Target, Helix-turn-helix type 11 domain-containing protein: MSFEEAKKIIKAMIKQNNKVSRKDISIKLGVSEKTITRYINEIPSIKYVGWGKYGHWIISQNVPQDVSQNVPRRS

Starting antibody Fv, with heavy (H:) and light (L:) chains each numbered sequentially: VH: EVQLLESGGGLVQPGGSLRLTCATSGFISSLSSMSWVRQAPGKGLEWVSSYLGYDGRTYYADSVKGRFTISRDNSKSTLSLHMNSLRAEDSALYFCAKNSVRDGAPGTFDSWGQGTLVTVSS VL: DIQMTQSPSTLSASVGDRVTITCRASQSISIDLAWYQQKPGKAPKLLIYTTDDLESGVPSRFSGSGSGTEFTLTISSLQPDDFATYYCQHLGGDPLTFGQGTKVEIK

The two are predicted to dock like this:
């Protein structure tokens, strides 16, 4: 599965349910939860807010990057 | 540069009240979750309360529910903790902390203030 | 509530030693585990997030591993700056909890 295909599936799953777990996404794509975090790191419009039952995804083209965020970029 | 500066700590009698304030700069506070974490003398870290970014929901440790209220004023870039019905076990250094906004993961406490001391004694 | 148990509570080591600290969760937290360093009189400093990602500016001698319920922080060659107390923290549920801390002391 290409990264562009994975990106489309991830966005679609989050749009359908903004509380979808990384575990459910990882099962759908056949990769680890860590790999999911790496994929989402390359999708700047997606952020995760909160934790556990309070956690949820947001999707926005206009969400600014937090200036203190130190997420390594990967190719 | 992210900066967090706590104030409002002091000596208070049991049953008393205090308001802690955290002045913030160097990040977009409306998008970041923010928290209070406390540390009693010689003890470990204890999460107290959080104010979530984007939707403004608030969460509290069971030990402080009903007594403490967290709030945020985005126009003044401040986070506050109103503390009522204080008990001796609330004595601690209170840190203000910012949650990172991480792609694909819950945010960790990536920036901390130096803390403000609360002492509850008779 | 998810409880985090660190071991050991105190560790004596010399400069150059390999140091390993263990953190165990009472329930699975997947990879949502952070490590913090705290020196006396200072605020905690984030070292590692999501189990094994180093925060910017953290020396490469620090590393993390684990998943689910068991996690480790490793310092490959202890330096004088590393004598401190270390805390793990989960972000897998409510409430957020820290481990009780591991104090790394000079032998």

Every structure and every effect on binding described here is a computational prediction, not a measurement.

Problem 1. H:Asp103, in CDR-H3, rests against the target's Ile40 and Asn41 and forms a salt bridge with Lys47 (unprefixed residues are always the target's). What does H:Asp103Asn do?

Solution. Predicted binding is stronger, and this becomes the parent sequence. Asparagine keeps the packing and trades the salt bridge for hydrogen bonds to the backbone of Ile43 and Ile46. Its amide can donate to backbone carbonyls, as a carboxylate cannot, which probably explains the gain.

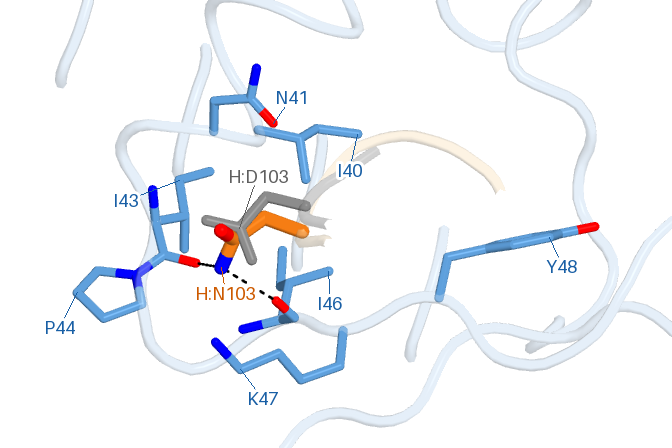
H:Asp103Asn near Ile40, Asn41, Ile43, Ile46 and Lys47, with the old side chain gray, the new one orange and target residues blue. Each close-up shows one of several predicted models, with close polar atoms joined by dashes; some don't hold up in repeat predictions, and the text doesn't count them.

Problem 2. In CDR-H2, H:Leu52 lies against Gly50 and Trp51, while H:Arg57 sits near the like-charged Lys19. How does H:Leu52Asp + H:Arg57Tyr fare?

Solution. Computed binding goes down sharply. The aspartate only grazes Val49, and the tyrosine finds no lasting partner. Putting a charge in place of nonpolar packing is a plausible cost, though the replacements are not separated here.

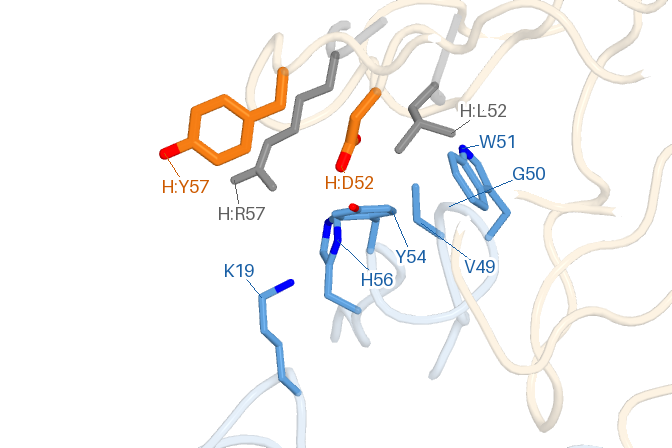
H:Leu52Asp + H:Arg57Tyr with Lys19, Val49, Gly50 and Trp51.

Problem 3. H:Asn103 bonds to the target backbone, and L:Leu91 in CDR-L3 brushes Trp51 and Gly52. What follows from H:Asn103Tyr + L:Leu91Phe?

Solution. The pair weakens predicted binding. The antibody repositions, with the tyrosine against Ile40, Tyr48 and Trp57 and a backbone hydrogen bond to Asn41. The phenylalanine hardly reaches Trp51. Aromatic packing may not repay the loss of asparagine's bonds.

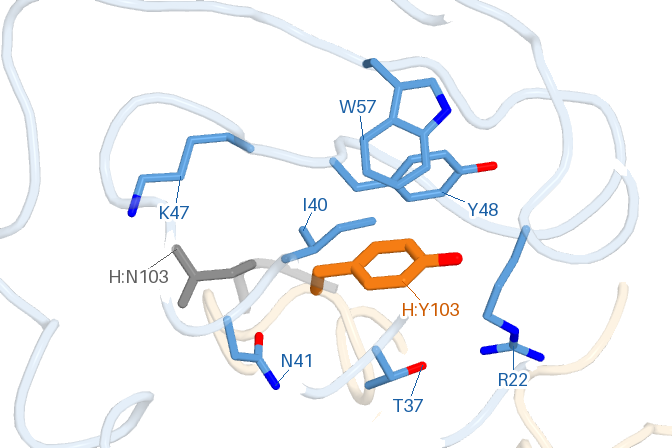
H:Asn103Tyr among Ile40, Asn41, Tyr48 and Trp57.

Problem 4. H:Gly26 in CDR-H1 skims Val67 and Ser68, and the backbone of H:Gly104 in CDR-H3 hydrogen-bonds to the helix residues Thr37 and Asn41. What happens with H:Gly26Gln + H:Gly104Leu?

Solution. Predicted binding is much weaker. Leucine touches Thr37, but the backbone bonds vanish and the antibody moves, while glutamine engages nothing steadily. A side chain at H:104 may keep the loop from approaching the helix closely.

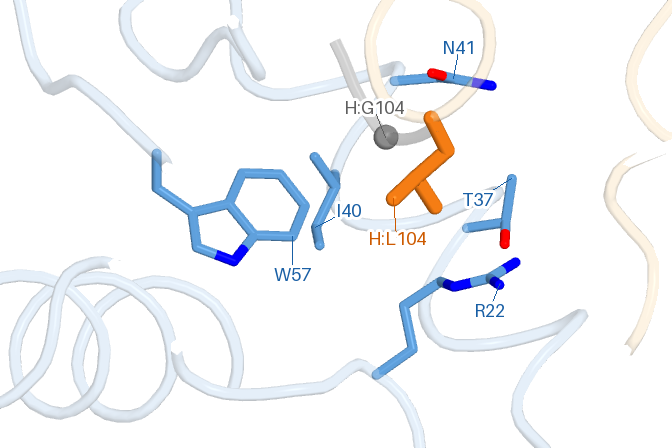
H:Gly104Leu beside Thr37, Ile40 and Asn41.

Problem 5. H:Arg57 still lies near the positive Lys19. What does H:Arg57Tyr do alone?

Solution. Computed binding goes down. Tyrosine removes the like-charge pairing and meets Tyr54, but H:Val101 loses its hold on Lys47 and Asp66. Those losses in CDR-H3 may outweigh the local gain.

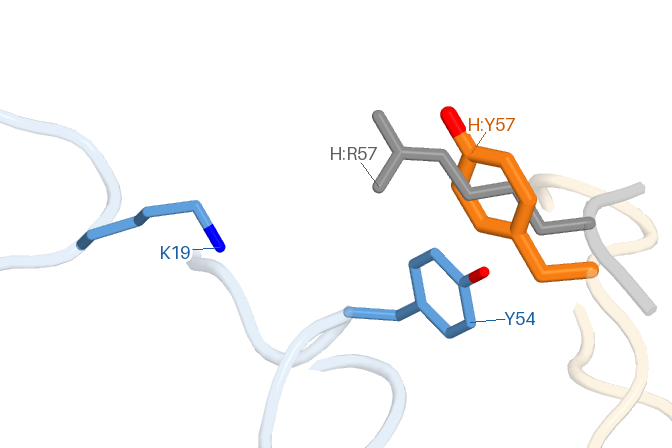
H:Arg57Tyr with Lys19 and Tyr54.

Problem 6. H:Ser33 in CDR-H1 has no regular partner, whereas H:Asn103 touches Ile40 and Asn41 and bonds to the target backbone. How does H:Ser33Ala + H:Asn103Gly compare?

Solution. This round gives weaker predicted binding. In an altered pose, alanine reaches Trp51, but glycine makes only glancing contacts. Losing the amide and its packing is the likelier cause.

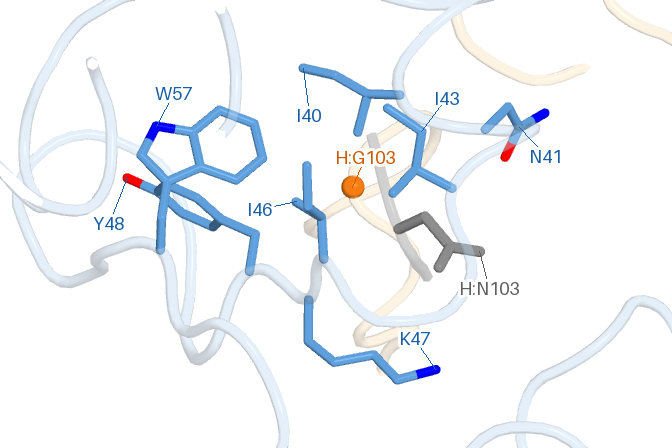
H:Asn103Gly near Ile40, Asn41, Ile43 and Ile46.

Problem 7. H:Pro106 in CDR-H3 leans on Tyr48, and L:Ile31 in CDR-L1 on Arg22 and Lys34. What comes of H:Pro106Val + L:Ile31Phe?

Solution. Computed binding drops steeply. Valine retains Tyr48, while phenylalanine keeps only Lys34. The antibody shifts, and H:Arg102 loses its backbone pairing with Tyr48. Proline's rigidity may hold the loop in shape, but either replacement could be responsible.

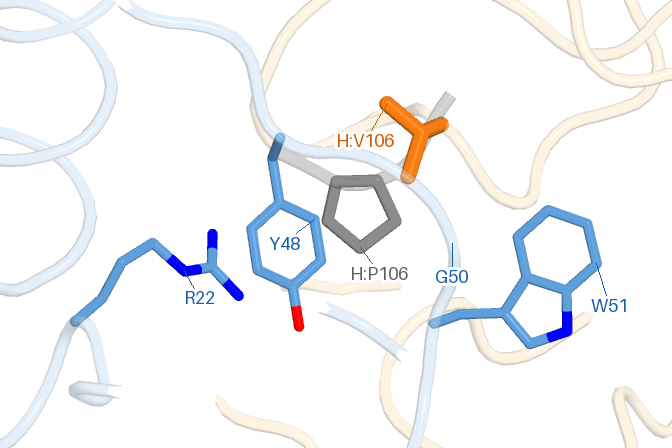
H:Pro106Val beside Tyr48 and Trp51.

Problem 8. H:Tyr59 in CDR-H2 contacts Tyr54, and L:Thr50 in CDR-L2 hydrogen-bonds to Lys34 through both backbone and side chain. What is the effect of H:Tyr59Ser + L:Thr50Arg?

Solution. Predicted binding becomes far weaker. Serine scarcely reaches Tyr54, and arginine bonds to Asn41 instead of Lys34 as the pose changes. Both the missing ring and the added positive charge near a lysine could contribute.

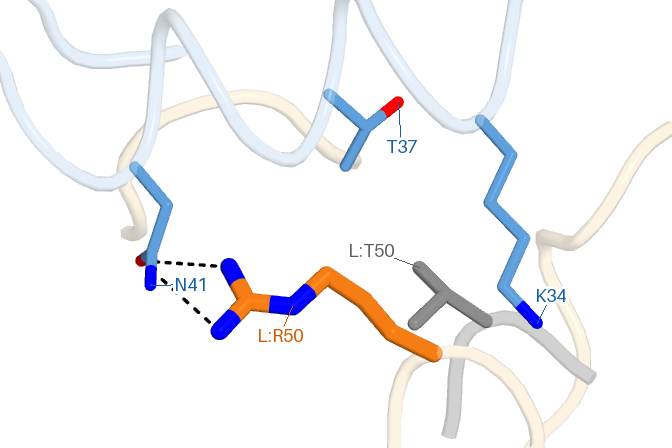
L:Thr50Arg with Lys34, Thr37 and Asn41.

Problem 9. H:Ser32 in CDR-H1 lightly touches Asp66, and H:Gly53 in CDR-H2 lightly touches Val49. What does H:Ser32Asp + H:Gly53Asn bring?

Solution. Computed binding goes up, and both replacements enter the parent sequence. Neither new residue holds a steady contact, so any benefit seems indirect. The antibody resettles with H:Phe27 against Asp66, H:Leu31 against Lys47 and H:Tyr59 against Trp51.

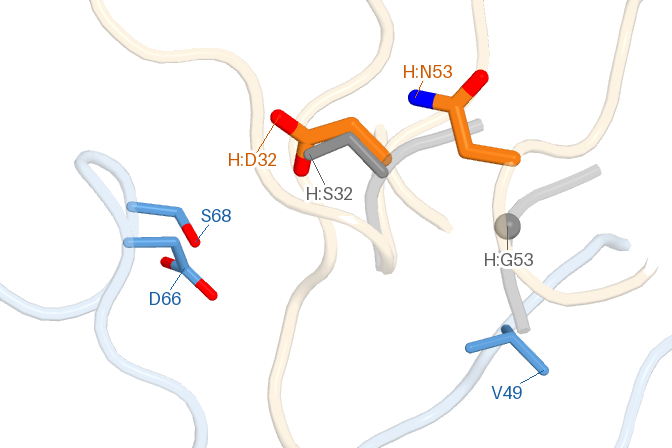
H:Gly53Asn + H:Ser32Asp with Val49, Asp66 and Ser68.

Problem 10. Neither H:Asp110 in CDR-H3 nor the framework residue L:Tyr49 contacts the target consistently. How does H:Asp110Glu + L:Tyr49Leu turn out?

Solution. There is a large fall in computed binding. The new residues also stay clear of the target, but the pose moves and both L:Thr50 and L:Asp53 release Lys34. One or both original residues may support CDR-L2 from behind.

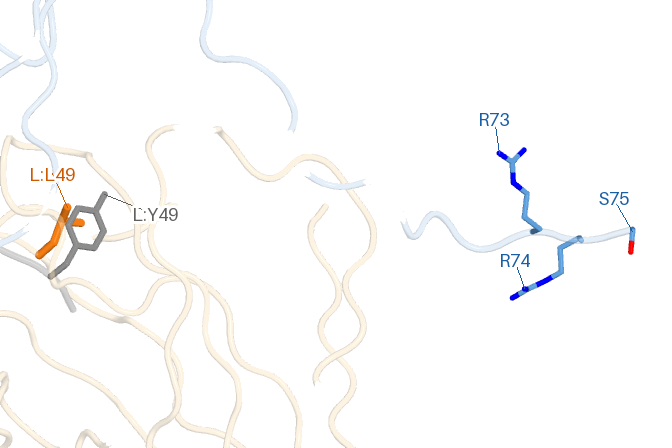
L:Tyr49Leu with Arg73, Arg74 and Ser75.

Problem 11. L:Ile31 lies against Arg22 and Lys34, and L:Gly93 in CDR-L3 skims Trp51 and Gly52. What results from L:Ile31Leu + L:Gly93Ala?

Solution. Predicted binding is essentially unchanged, and the parent sequence stays. Leucine contacts Glu33 and Lys34, while alanine is as peripheral as glycine was. These modest changes appear to preserve the fit.

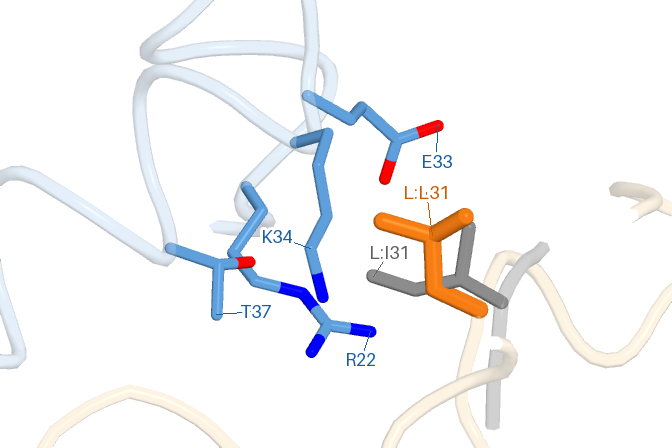
L:Ile31Leu among Arg22, Glu33 and Lys34.

Problem 12. The backbone of H:Gly104 now hydrogen-bonds to Arg22, and L:Ser56 in CDR-L2 has no stable contact. What about H:Gly104Phe + L:Ser56Glu?

Solution. Computed binding goes down a long way. Phenylalanine lies against Arg22, Thr37 and Trp57 but gives up the backbone bond, and glutamate gains no partner. As with leucine, bulk at H:104 is the suspect.

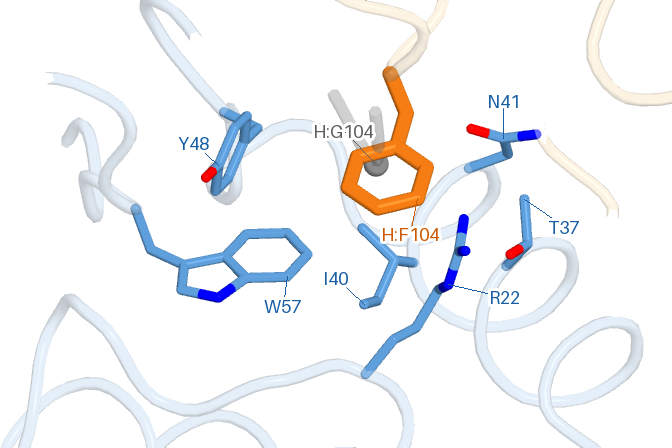
H:Gly104Phe with Arg22, Thr37 and Trp57.

Problem 13. H:Gly104 again starts out bonded to Arg22. What does the single replacement H:Gly104Thr do?

Solution. It leaves predicted binding much weaker. Threonine touches Thr37, Ile40 and Trp57, yet the Arg22 bond disappears. Here the position is isolated, and all three side chains tried displace backbone bonding. The loop probably needs glycine's small size or conformational freedom.

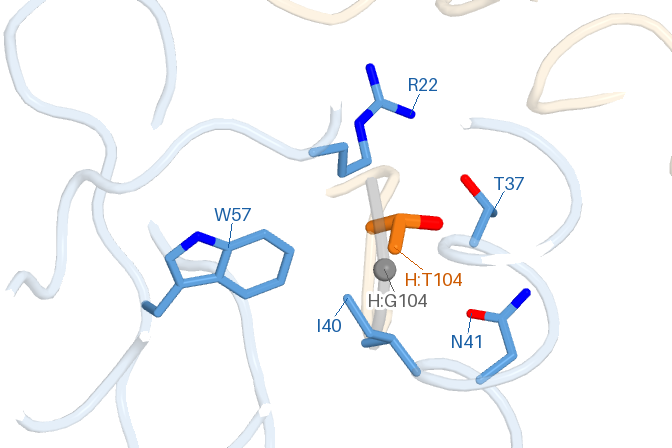
H:Gly104Thr with Arg22, Thr37, Ile40 and Trp57.

Problem 14. H:Asn103 touches Ile40 and Asn41 and bonds to the backbone of Ile46, while H:Asp110 has no firm contact. How does H:Asn103Tyr + H:Asp110Gln perform?

Solution. Computed binding declines. Tyrosine spreads across Arg22, Thr37, Ile40, Tyr48 and Trp57, while glutamine stays unengaged. The Ile46 bond goes, the antibody shifts and H:Pro106 leaves Tyr48. The ring may disturb the loop's seating, although it is never tested alone.

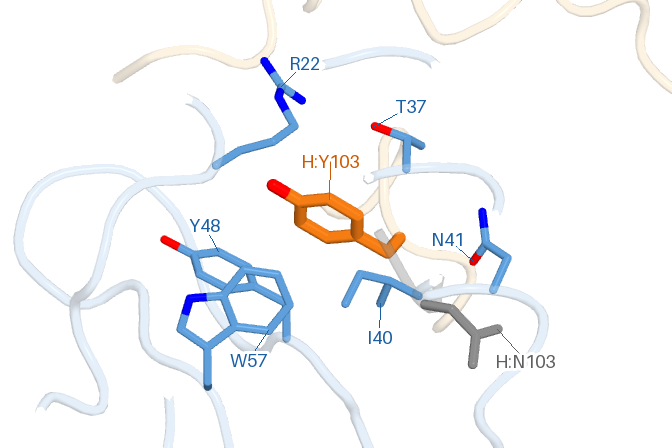
H:Asn103Tyr with Arg22, Ile40, Tyr48 and Trp57, the old binder laid onto the new pose.

Problem 15. L:Ser30 in CDR-L1 hydrogen-bonds to Glu33. What is the result of L:Ser30Ile?

Solution. Predicted binding is weaker. Isoleucine touches Glu33 but has no hydroxyl to bond with it, and in the adjusted pose L:Thr50 lets go of Lys34. This charged patch seems to prefer a small polar neighbour.

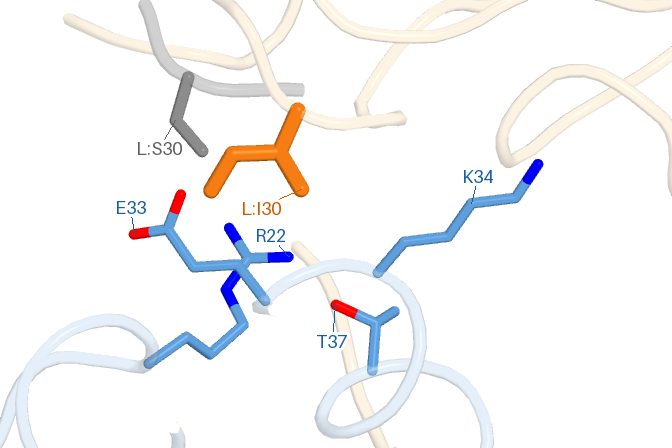
L:Ser30Ile near Arg22, Glu33 and Lys34.

Problem 16. H:Ser111 in CDR-H3 makes no persistent contact, and L:Asp52 in CDR-L2 forms a salt bridge with Lys34. What follows H:Ser111Asp + L:Asp52Arg?

Solution. Computed binding falls heavily. The new aspartate finds no partner, and arginine puts a positive charge beside Lys34, which also loses L:Thr50 and L:Asp53. Repulsion probably breaks up the cluster around this lysine.

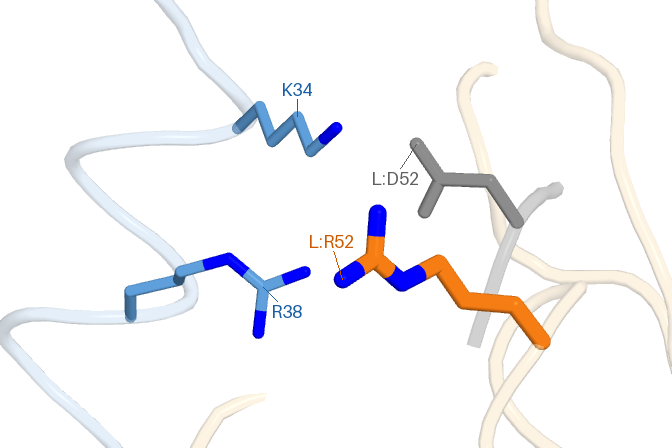
L:Asp52Arg with Lys34 and Arg38.

Problem 17. H:Ser50 in CDR-H2 sits against Trp51. How does H:Ser50Arg fare?

Solution. The replacement makes predicted binding far weaker. Arginine still touches Trp51, but the antibody is displaced and H:Tyr54 parts from Ile58. A long, charged side chain likely crowds the space that receives the tryptophan.

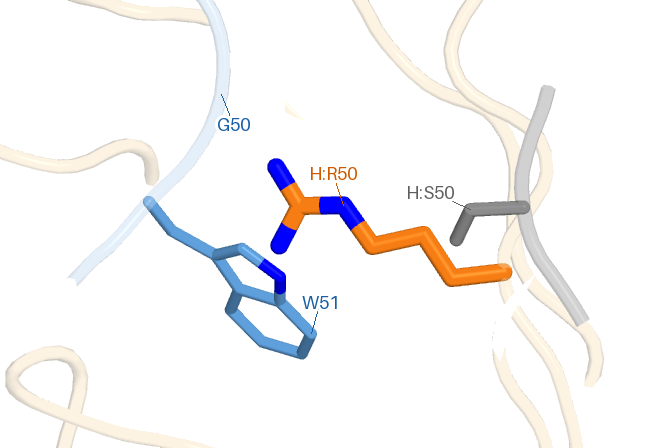
H:Ser50Arg beside Gly50 and Trp51.

Problem 18. H:Arg57 now has no steady partner, and H:Asn99 in CDR-H3 only brushes Trp51. What does H:Arg57Tyr + H:Asn99Gln do?

Solution. Computed binding goes up, and both replacements are kept. Tyrosine meets Tyr54, the longer glutamine settles against Trp51, and H:Asp55 gains a hydrogen bond to His56. Fuller coverage of this aromatic loop may explain the gain. H:Arg57Tyr alone weakened predicted binding in an earlier parent sequence, so its value may depend on the glutamine or on round 9's changes.

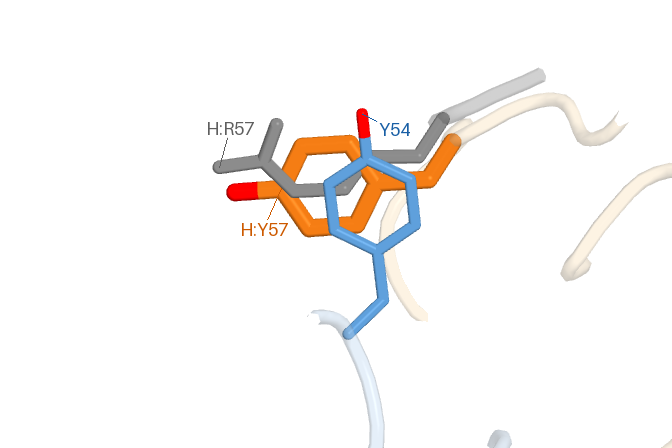
H:Arg57Tyr beside Tyr54.

The best design overall carries H:Ser32Asp + H:Gly53Asn + H:Arg57Tyr + H:Asn99Gln + H:Asp103Asn. Its interface is confidently modelled, and its predicted binding is far stronger than that of the starting antibody.

Final sequence: VH: EVQLLESGGGLVQPGGSLRLTCATSGFISSLDSMSWVRQAPGKGLEWVSSYLNYDGYTYYADSVKGRFTISRDNSKSTLSLHMNSLRAEDSALYFCAKQSVRNGAPGTFDSWGQGTLVTVSS VL: DIQMTQSPSTLSASVGDRVTITCRASQSISIDLAWYQQKPGKAPKLLIYTTDDLESGVPSRFSGSGSGTEFTLTISSLQPDDFATYYCQHLGGDPLTFGQGTKVEIK

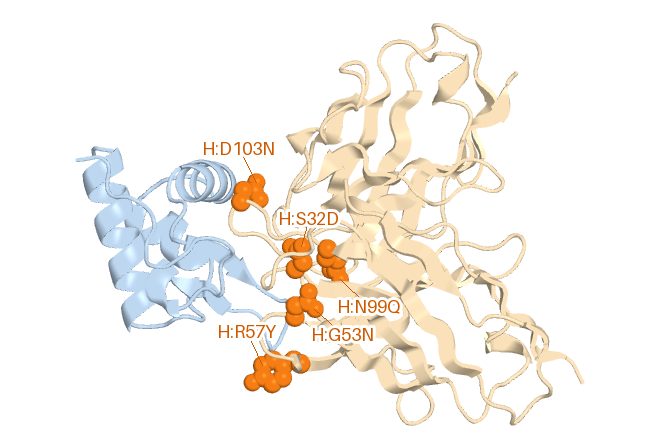
The whole final complex, with the target pale blue, the binder pale orange and side chains that differ from the start as orange spheres.

The predictions favor a binder that covers three patches. Around Trp51 and Tyr54, they favor uncharged packing: small H:Ser50, nonpolar H:Leu52, aromatic H:Tyr59 and, in the final context, H:Tyr57 together with H:Gln99. Against the helix bearing Thr37 and Asn41, they favor asparagine at H:103 and glycine at H:104, whose backbone can bond to Arg22, with H:Pro106 resting on nearby Tyr48. At Arg22, Glu33 and Lys34, they favor hydroxyls at L:30 and L:50, an aliphatic residue at L:31, and the retained aspartates at L:32, L:52 and L:53.

They argue against a side chain at H:104, arginine at H:50, positive charge near Lys34, and trading hydrogen bonds for bulk. Residues that make no direct contact, such as L:Tyr49 and H:Asp110, also call for caution, since replacing that pair greatly weakens predicted binding.